Nanobody substitutions against UPF0235 protein RF_1332

The target is UPF0235 protein RF_1332: MNKFYNYNSSSHQVLLNLKVKPNSKQNLISDFVIINNIPYLKLSIKATPEQGKANEEIINYLAKEWKLSRKDIEIIKGHTNSLKTILIKNIDEDYLNLIINSYIK

The starting binder is a 122-residue nanobody: ELQLVESGGGLVQAGGSLTVSCAASGRTSSIVGMAWSRQAPGKERELVAGILLDGRTYYADTVKGRFTISRDNAKNTLYLQMNSLKPEDTAMYYCAAYAESRYSSENVYRYWGQGTQVTVSG

Backbone model:
């Protein structure tokens, strides 16, 4: 059981929390931050803070960076908030584990 | 089709060193990451180390500072250099590759090798 994400092995889906900084110089995934005992993966996004632009760029960036289908990534909470929750579908748990752990430390 | 063949396992004394290798063949251009996992009898498989296409690496806490993962992209070969080996490192070591699916270029599929045995005595 990994404390940085919530993976459902029966559905091959994961819930992942993000802390997003829009209007940045570059798209960048850095590391985790703990807010109220909840881990958030920090993500800088070049798009302006307009929610439609930043949210679409988040999905596009993560899909490209992690080699996932855009249709399998959905923001399910925090559409208008810097603290977001995404659902990723159709992902192998070991692959996810390799990706996420590369950002710890 | 992607195929993985491990080699380099064997018997080694505690404190010793060993390198295991994994040669990838077939659709190697689709590989986006590779990893070593291990499984001792009666235990769950453990992710030991991984390397992503961009060179980022991961190491389990139990092997940090002792093991080094590397990949020769020209030879499509993954290596695990294991130093300061301990009896608890005894396991079957499996190579894994994560590759874009040929049925859906958008999703990653996992491939396993057959494994190579590492036994640490003393």
């Amino acid at each position: 059981m990994n404390k940085f994400y919530n993976y459902n092995s029966s559905s091959h889906q994961v819930l992942l929390n993000l802390k997003v900084k829009p209007n940045s110089k570059q798209n960048l995934i850095s590391d985790f931050v703990i807010i109220n005992n909840i881990p958030y993966l920090k993500l800088s996004i070049k798009a302006t803070p307009e929610q439609g632009k930043a949210n679409e760029e988040i999905i596009n960036y993560l899909a490209k960076e992690w080699k996932l289908s855009r249709k399998d990534i959905e923001i399910i909470k925090g559409h208008t908030n810097s603290l977001k929750t995404i659902l990723i579908k159709n992902i192998d748990e070991d692959y996810l584990n390799l990706i996420i752990n590369s950002y710890i430390k | 089709e992607l195929q993985l063949v491990e080699s380099g396992g064997g018997l080694v004394q505690a404190g010793g060193s060993l390198t295991v290798s994994c040669a990838a063949s077939g659709r190697t251009s689709s590989i986006v990451g590779m990893a070593w996992s291990r499984q001792a009898p009666g235990k769950e498989r453990e992710l030991v180390a991984g390397i992503l296409l961009d060179g980022r690496t991961y190491y389990a806490d139990t092997v940090k500072g002792r093991f080094t993962i590397s990949r020769d992209n020209a030879k499509n070969t993954l290596y695990l250099q294991m130093n300061s080996l301990k009896p608890e490192d005894t396991a079957m070591y499996y190579c894994a590759a994560y590759a874009e699916s040929r049925y859906s270029s958008e999703n990653v599929y996992r491939y396993w090798g057959q494994g190579t045995q590492v036994t640490v005595s003393g």

The site is largely helical. The target offers a hydrophobic patch at Tyr95, Leu98 and Ile99, an acidic pair at Asp92 and Asp94, and a loop from Lys67 to Ser69. The nanobody meets it mainly through CDR2 and CDR3. Numbering is sequential along each chain and follows no antibody scheme. All structures and binding outcomes here are computed, and none has been measured.

The first mutant carries Leu52Met, Asn107Tyr and Arg110Ile, and is predicted to associate less readily than the starting design. Met52 lies against target Leu98 and Ile99 as leucine did, and Tyr107 adds a hydrogen bond to target Lys71. Ile110 still touches target Asp92 but cannot make arginine's salt bridges to the acidic pair, a plausible source of the loss. The starting design remains the current lead.

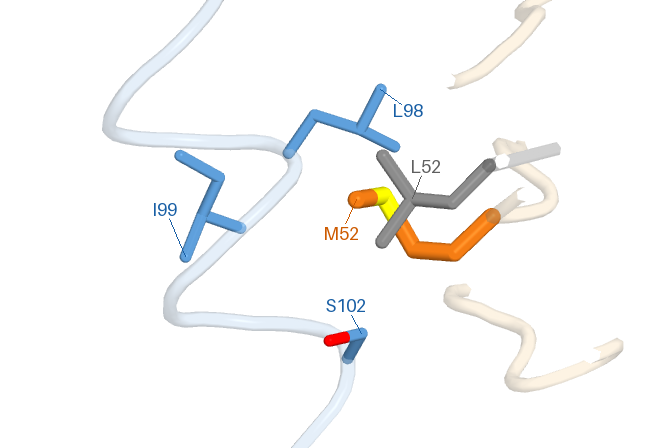
Leu52Met beside target Leu98, Ile99 and Ser102, with the old side chain gray, the new one orange and the target's residues blue. Only one of the repeated predictions is pictured each time, with dashes for its possible hydrogen bonds; the text goes by what most predictions agree on, which may be fewer bonds.

Leu52Val with Tyr98Phe produces tighter predicted binding than the current lead. In CDR2, the shorter Val52 keeps target Leu98 and gives up Ile99. In CDR3, Phe98 rests on target Asp94, Tyr95 and Leu98 just as tyrosine did, and a ring without a hydroxyl may be easier to bury there. A salt bridge from binder Glu100 to target Lys67 appears and one from binder Arg56 to target Glu65 disappears, but the previous mutant shows the same exchange. Both substitutions are kept.

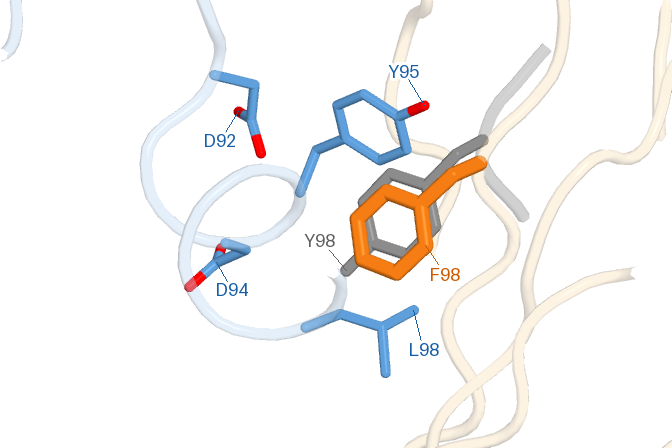
Tyr98Phe with target Asp92, Asp94, Tyr95 and Leu98.

Carrying Thr57Gln and Phe98Asn, the binder is expected to attach far less firmly. No reliable bound structure emerges, so the new contacts are unknown. Thr57 only grazed target Ser102, which makes the replacement of a well-packed ring by a small polar amide the likelier cause.

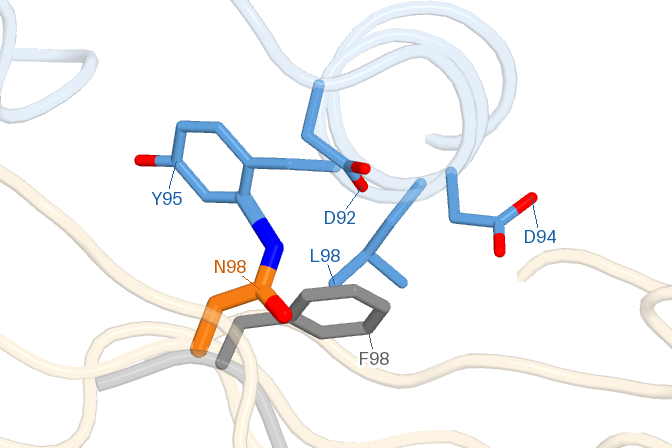
Phe98Asn with target Asp94, Tyr95 and Leu98.

The Gly33Ala and Glu106Phe mutant is predicted to associate more readily, and becomes the current lead. Glu106 lay against target Leu68 and Ser69, hydrogen bonding to the serine. Phe106 instead settles on target His12, Asn90, Ile91 and Asp92, while Ala33 in CDR1 only brushes target Tyr95 and Leu98. The new aromatic packing may explain the gain, although neither substitution is tested alone.

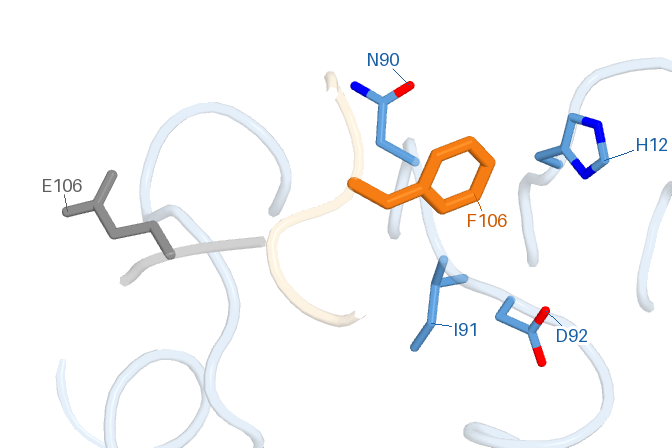
Glu106Phe with target His12, Asn90, Ile91 and Asp92, the old binder laid onto the new pose.

Together, Phe98Met, Phe106Tyr and Asn107Gly produce much looser modelled binding. Met98 loses target Leu98, Tyr106 leaves the surface that phenylalanine occupied, and Gly107 gives up the packing against target Leu68 and Ser69. With three CDR3 contacts eroded at once, any of them could contribute.

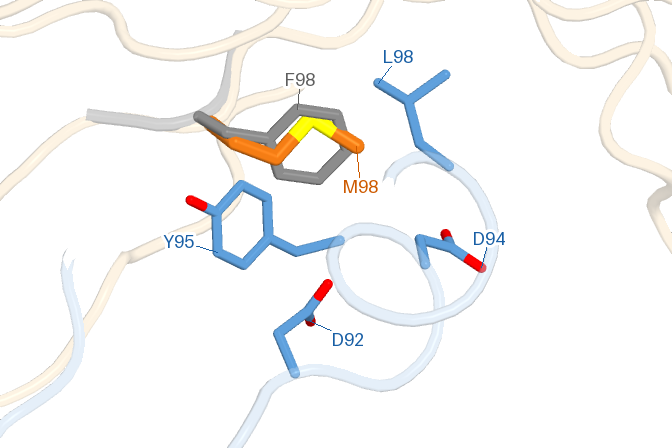
Phe98Met with target Asp94, Tyr95 and Leu98.

With the reversions Val52Leu and Phe98Tyr, the binder is predicted to attach less firmly. Position 52 makes only glancing contact with either side chain, while Tyr98 keeps target Asp94 and Tyr95 but slips off Leu98. This supports the earlier gain from valine and phenylalanine without separating their roles.

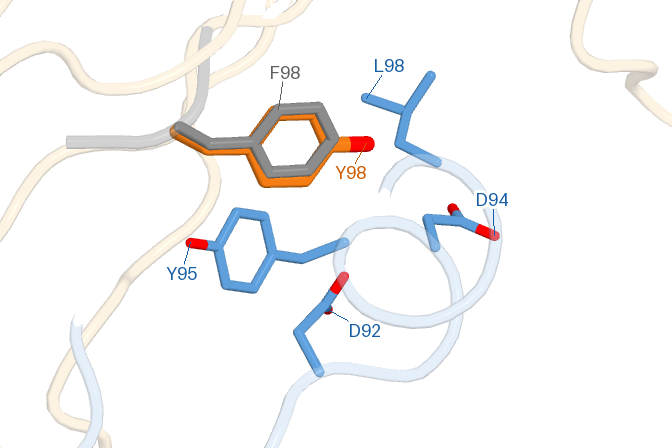
Phe98Tyr with target Asp94, Tyr95 and Leu98.

The mutant pairing Phe98Tyr with Arg110Lys is expected to associate less readily than the current lead. This time Tyr98 retains all of the ring's partners. Lys110 preserves the salt bridges to target Asp92 and Asp94 but loses the packing against them. Arginine's flat guanidinium group may offer more than charge, though the added hydroxyl at 98 could also be responsible.

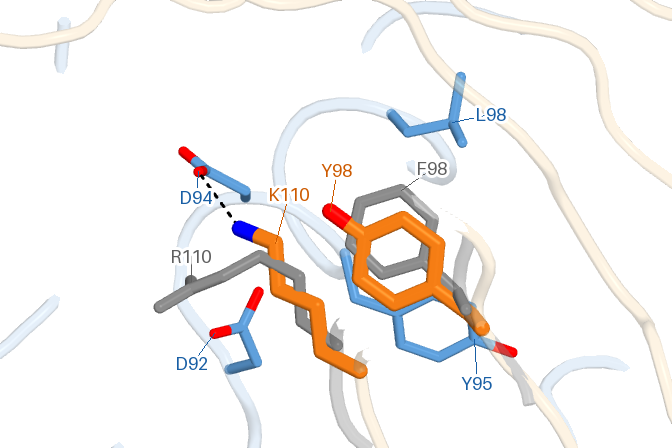
Phe98Tyr and Arg110Lys with target Asp92, Asp94, Tyr95 and Leu98.

Ile51Pro with Arg110Asp produces far looser computed binding. Asp110 puts a negative charge beside target Asp92 and Asp94, so repulsion probably replaces the salt bridges. Binder position 51 hardly reaches target Leu98 before or after, but proline could also strain the backbone at the start of CDR2.

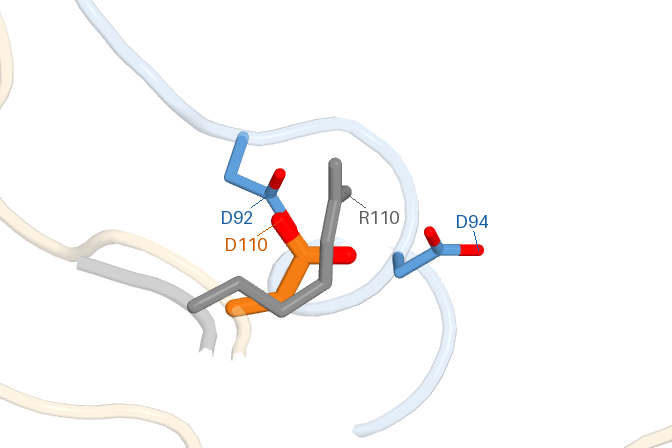
Arg110Asp with target Asp92 and Asp94.

Carrying Arg56Met and Phe98Ser, the binder is predicted to attach much less firmly, and it cannot be placed on the target with confidence. Methionine's side chain cannot reproduce the hydrogen bonds that Arg56 made to target Ser102 and Tyr103, and serine offers little to the hydrophobic patch. Either loss may matter.

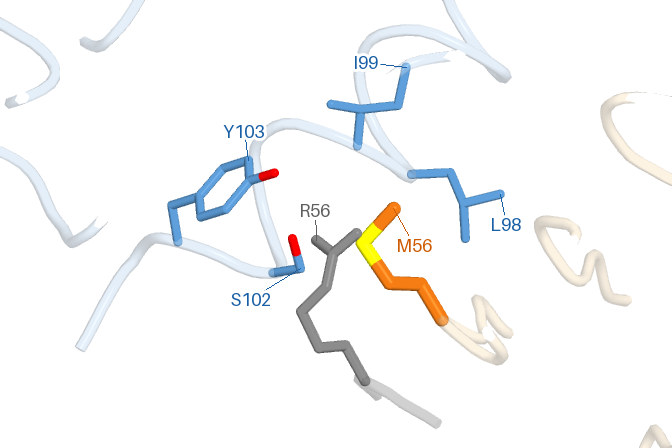
Arg56Met with target Leu98, Ile99, Ser102 and Tyr103.

The Ala33Gly, Phe98Tyr and Ser105Thr mutant is modelled as associating far less readily. Gly33 loses a faint contact with target Tyr95, while Tyr98 and Thr105 keep their predecessors' neighbours. Elsewhere, binder Leu47 stops packing against target Asn97, and binder Arg110 against target Asp92. These modest shifts do not readily explain so large a drop.

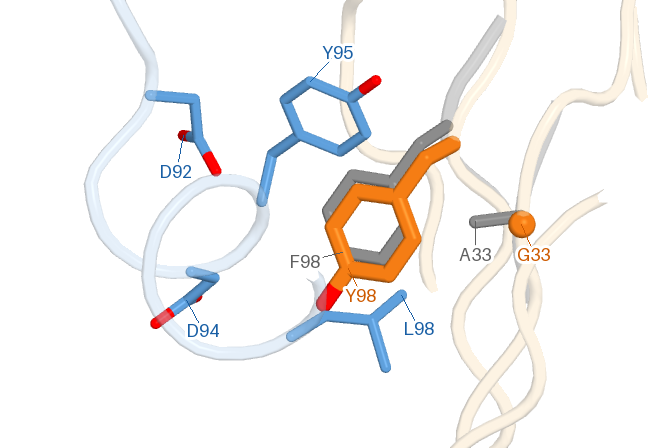
Phe98Tyr and Ala33Gly with target Asp94, Tyr95 and Leu98.

Compared with the current lead, Thr57Gln and Val108Ala produce looser predicted binding. Gln57, like threonine, only skims target Ser102. Val108 spanned target Lys67 and Tyr95, whereas alanine reaches only the tyrosine, suggesting that valine's branched side chain fills useful space.

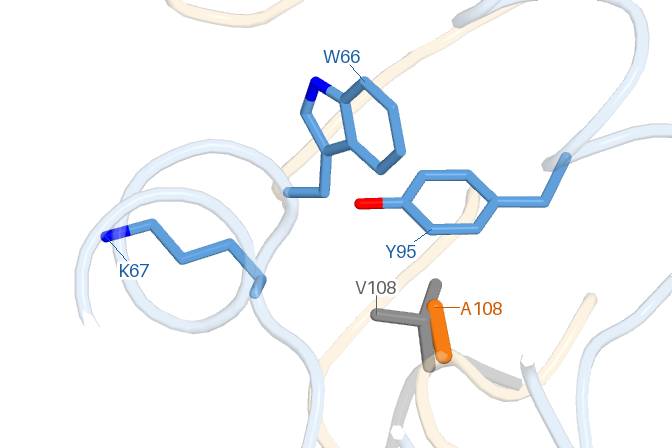
Val108Ala with target Trp66, Lys67 and Tyr95.

With Phe98Arg and Phe106Arg, the binder is expected to attach far less firmly, and no dependable complex is found. Both rings lay next to target aspartates, yet positive charge does not appear to make up for their packing, perhaps because arginine is costly to bury.

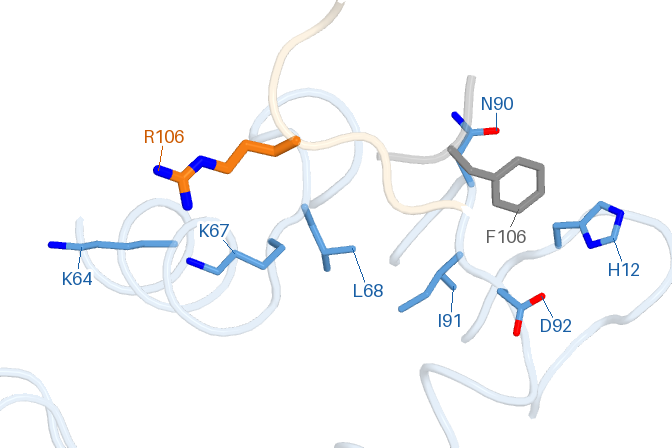
Phe106Arg laid onto the earlier design's pose, with target residues including His12, Asn90, Ile91 and Asp92.

The Ser105Thr and Asn107Ser mutant is predicted to associate more readily, and both substitutions are carried forward. Asn107 rested against target Leu68 and Ser69. The smaller Ser107 keeps the leucine contact and hydrogen bonds to the backbone of Ser69, which may secure this edge of the interface. Thr105, like serine, only lightly touches target Asp72 and Asn90.

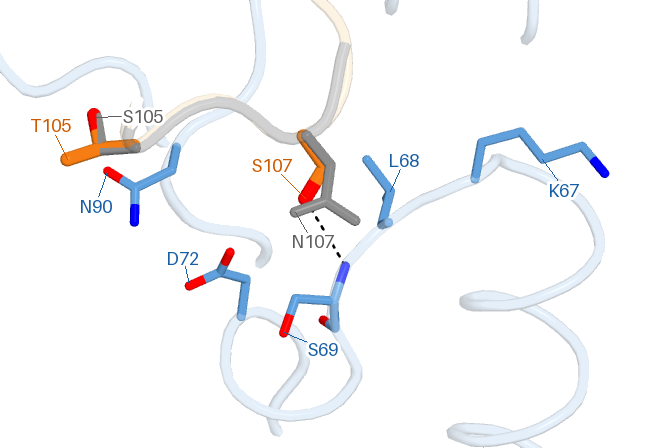
Asn107Ser and Ser105Thr with target Leu68, Ser69, Asp72 and Asn90.

Thr57Ile, Tyr103Asp and Tyr109Lys in the binder produce tighter computed binding, and this mutant becomes the current lead. None of the new side chains holds a steady contact with the target, and of the old ones only Thr57 grazed it. In the binder's framework, however, Leu47 regains target Asn97 and Trp112 comes to rest on target Asp94. An indirect effect on loop shape or orientation is possible, but the contacts do not establish it.

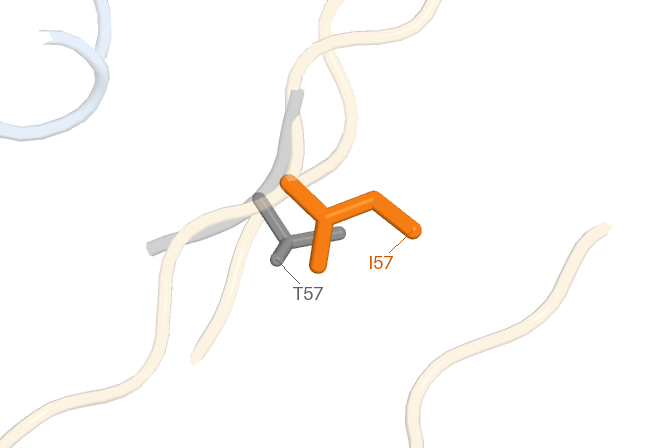
Thr57Ile, with no target residue close enough to be drawn.

Carrying Gly50Phe, Phe98Trp and Ser107Glu, the binder is predicted to attach much less firmly, with no trustworthy bound structure. All three add bulk: Gly50 sat at the edge of target Leu98, Phe98 lay on the hydrophobic patch, and Ser107 bonded to the target's backbone. Crowding is a reasonable inference, but it cannot be assigned to one position.

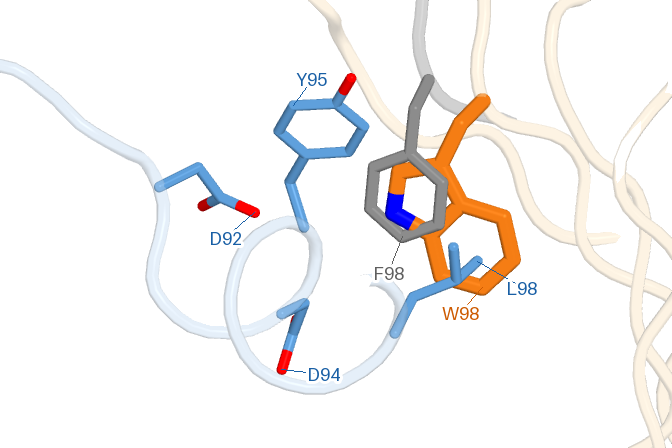
Phe98Trp with target Asp94, Tyr95 and Leu98.

The Val32Ile and Thr105Asn mutant is expected to associate about as readily as the current lead, which is retained. Ile32 covers target Lys67 and Tyr95 as valine did. Thr105 has by now settled against target Asn90, and asparagine reduces this to a light touch with no evident net cost.

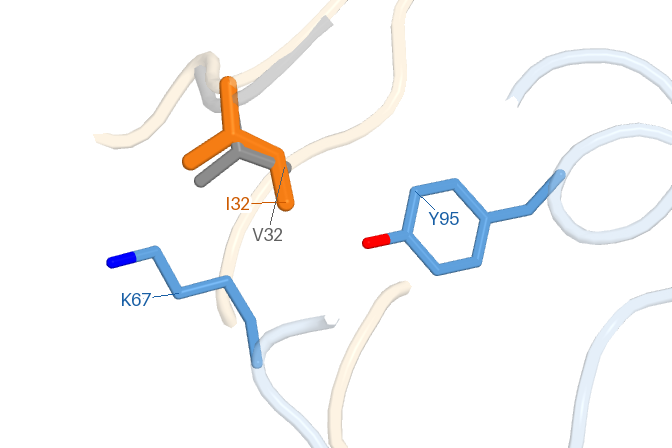
Val32Ile with target Lys67 and Tyr95.

The best design overall combines Gly33Ala, Leu52Val, Thr57Ile, Tyr98Phe, Tyr103Asp, Ser105Thr, Glu106Phe, Asn107Ser and Tyr109Lys. Its interface is modelled with confidence, and it is predicted to bind far better than the starting design.

Its sequence is: ELQLVESGGGLVQAGGSLTVSCAASGRTSSIVAMAWSRQAPGKERELVAGIVLDGRIYYADTVKGRFTISRDNAKNTLYLQMNSLKPEDTAMYYCAAFAESRDSTFSVKRYWGQGTQVTVSG

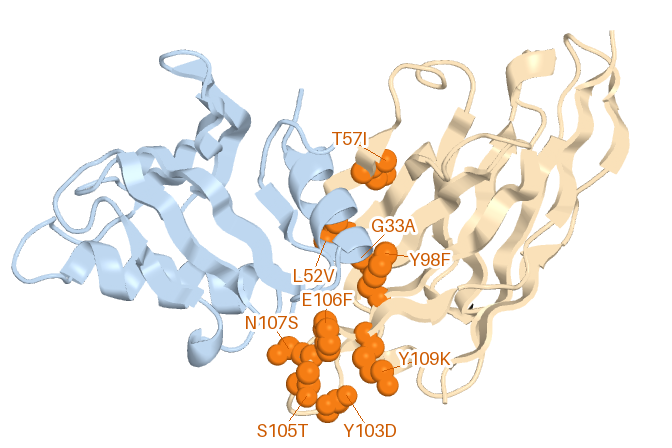
The whole final complex, with the target pale blue, the binder pale orange and the side chains that differ from the start as orange spheres.

Against this target, the predictions favor an interface carried mainly by CDR3. Binder Phe98 covers target Tyr95 and Leu98, Phe106 lies by target His12 and Ile91, and Arg110 pairs with target Asp92 and Asp94. A small hydrogen-bonding side chain at binder position 107 suits the target's Ser69 loop, and branched hydrophobic residues at 32 and 108 span target Lys67 and Tyr95. From CDR2, Arg56 adds hydrogen bonds to target Ser102 and Tyr103.

Because every mutant combines substitutions, these preferences remain inferences. Within that limit, the predictions favor keeping phenylalanine at binder positions 98 and 106, even over other aromatic residues, and avoiding the loss of arginine at 110 (especially to an acid), a smaller side chain at 108, and added bulk at 50 and 107.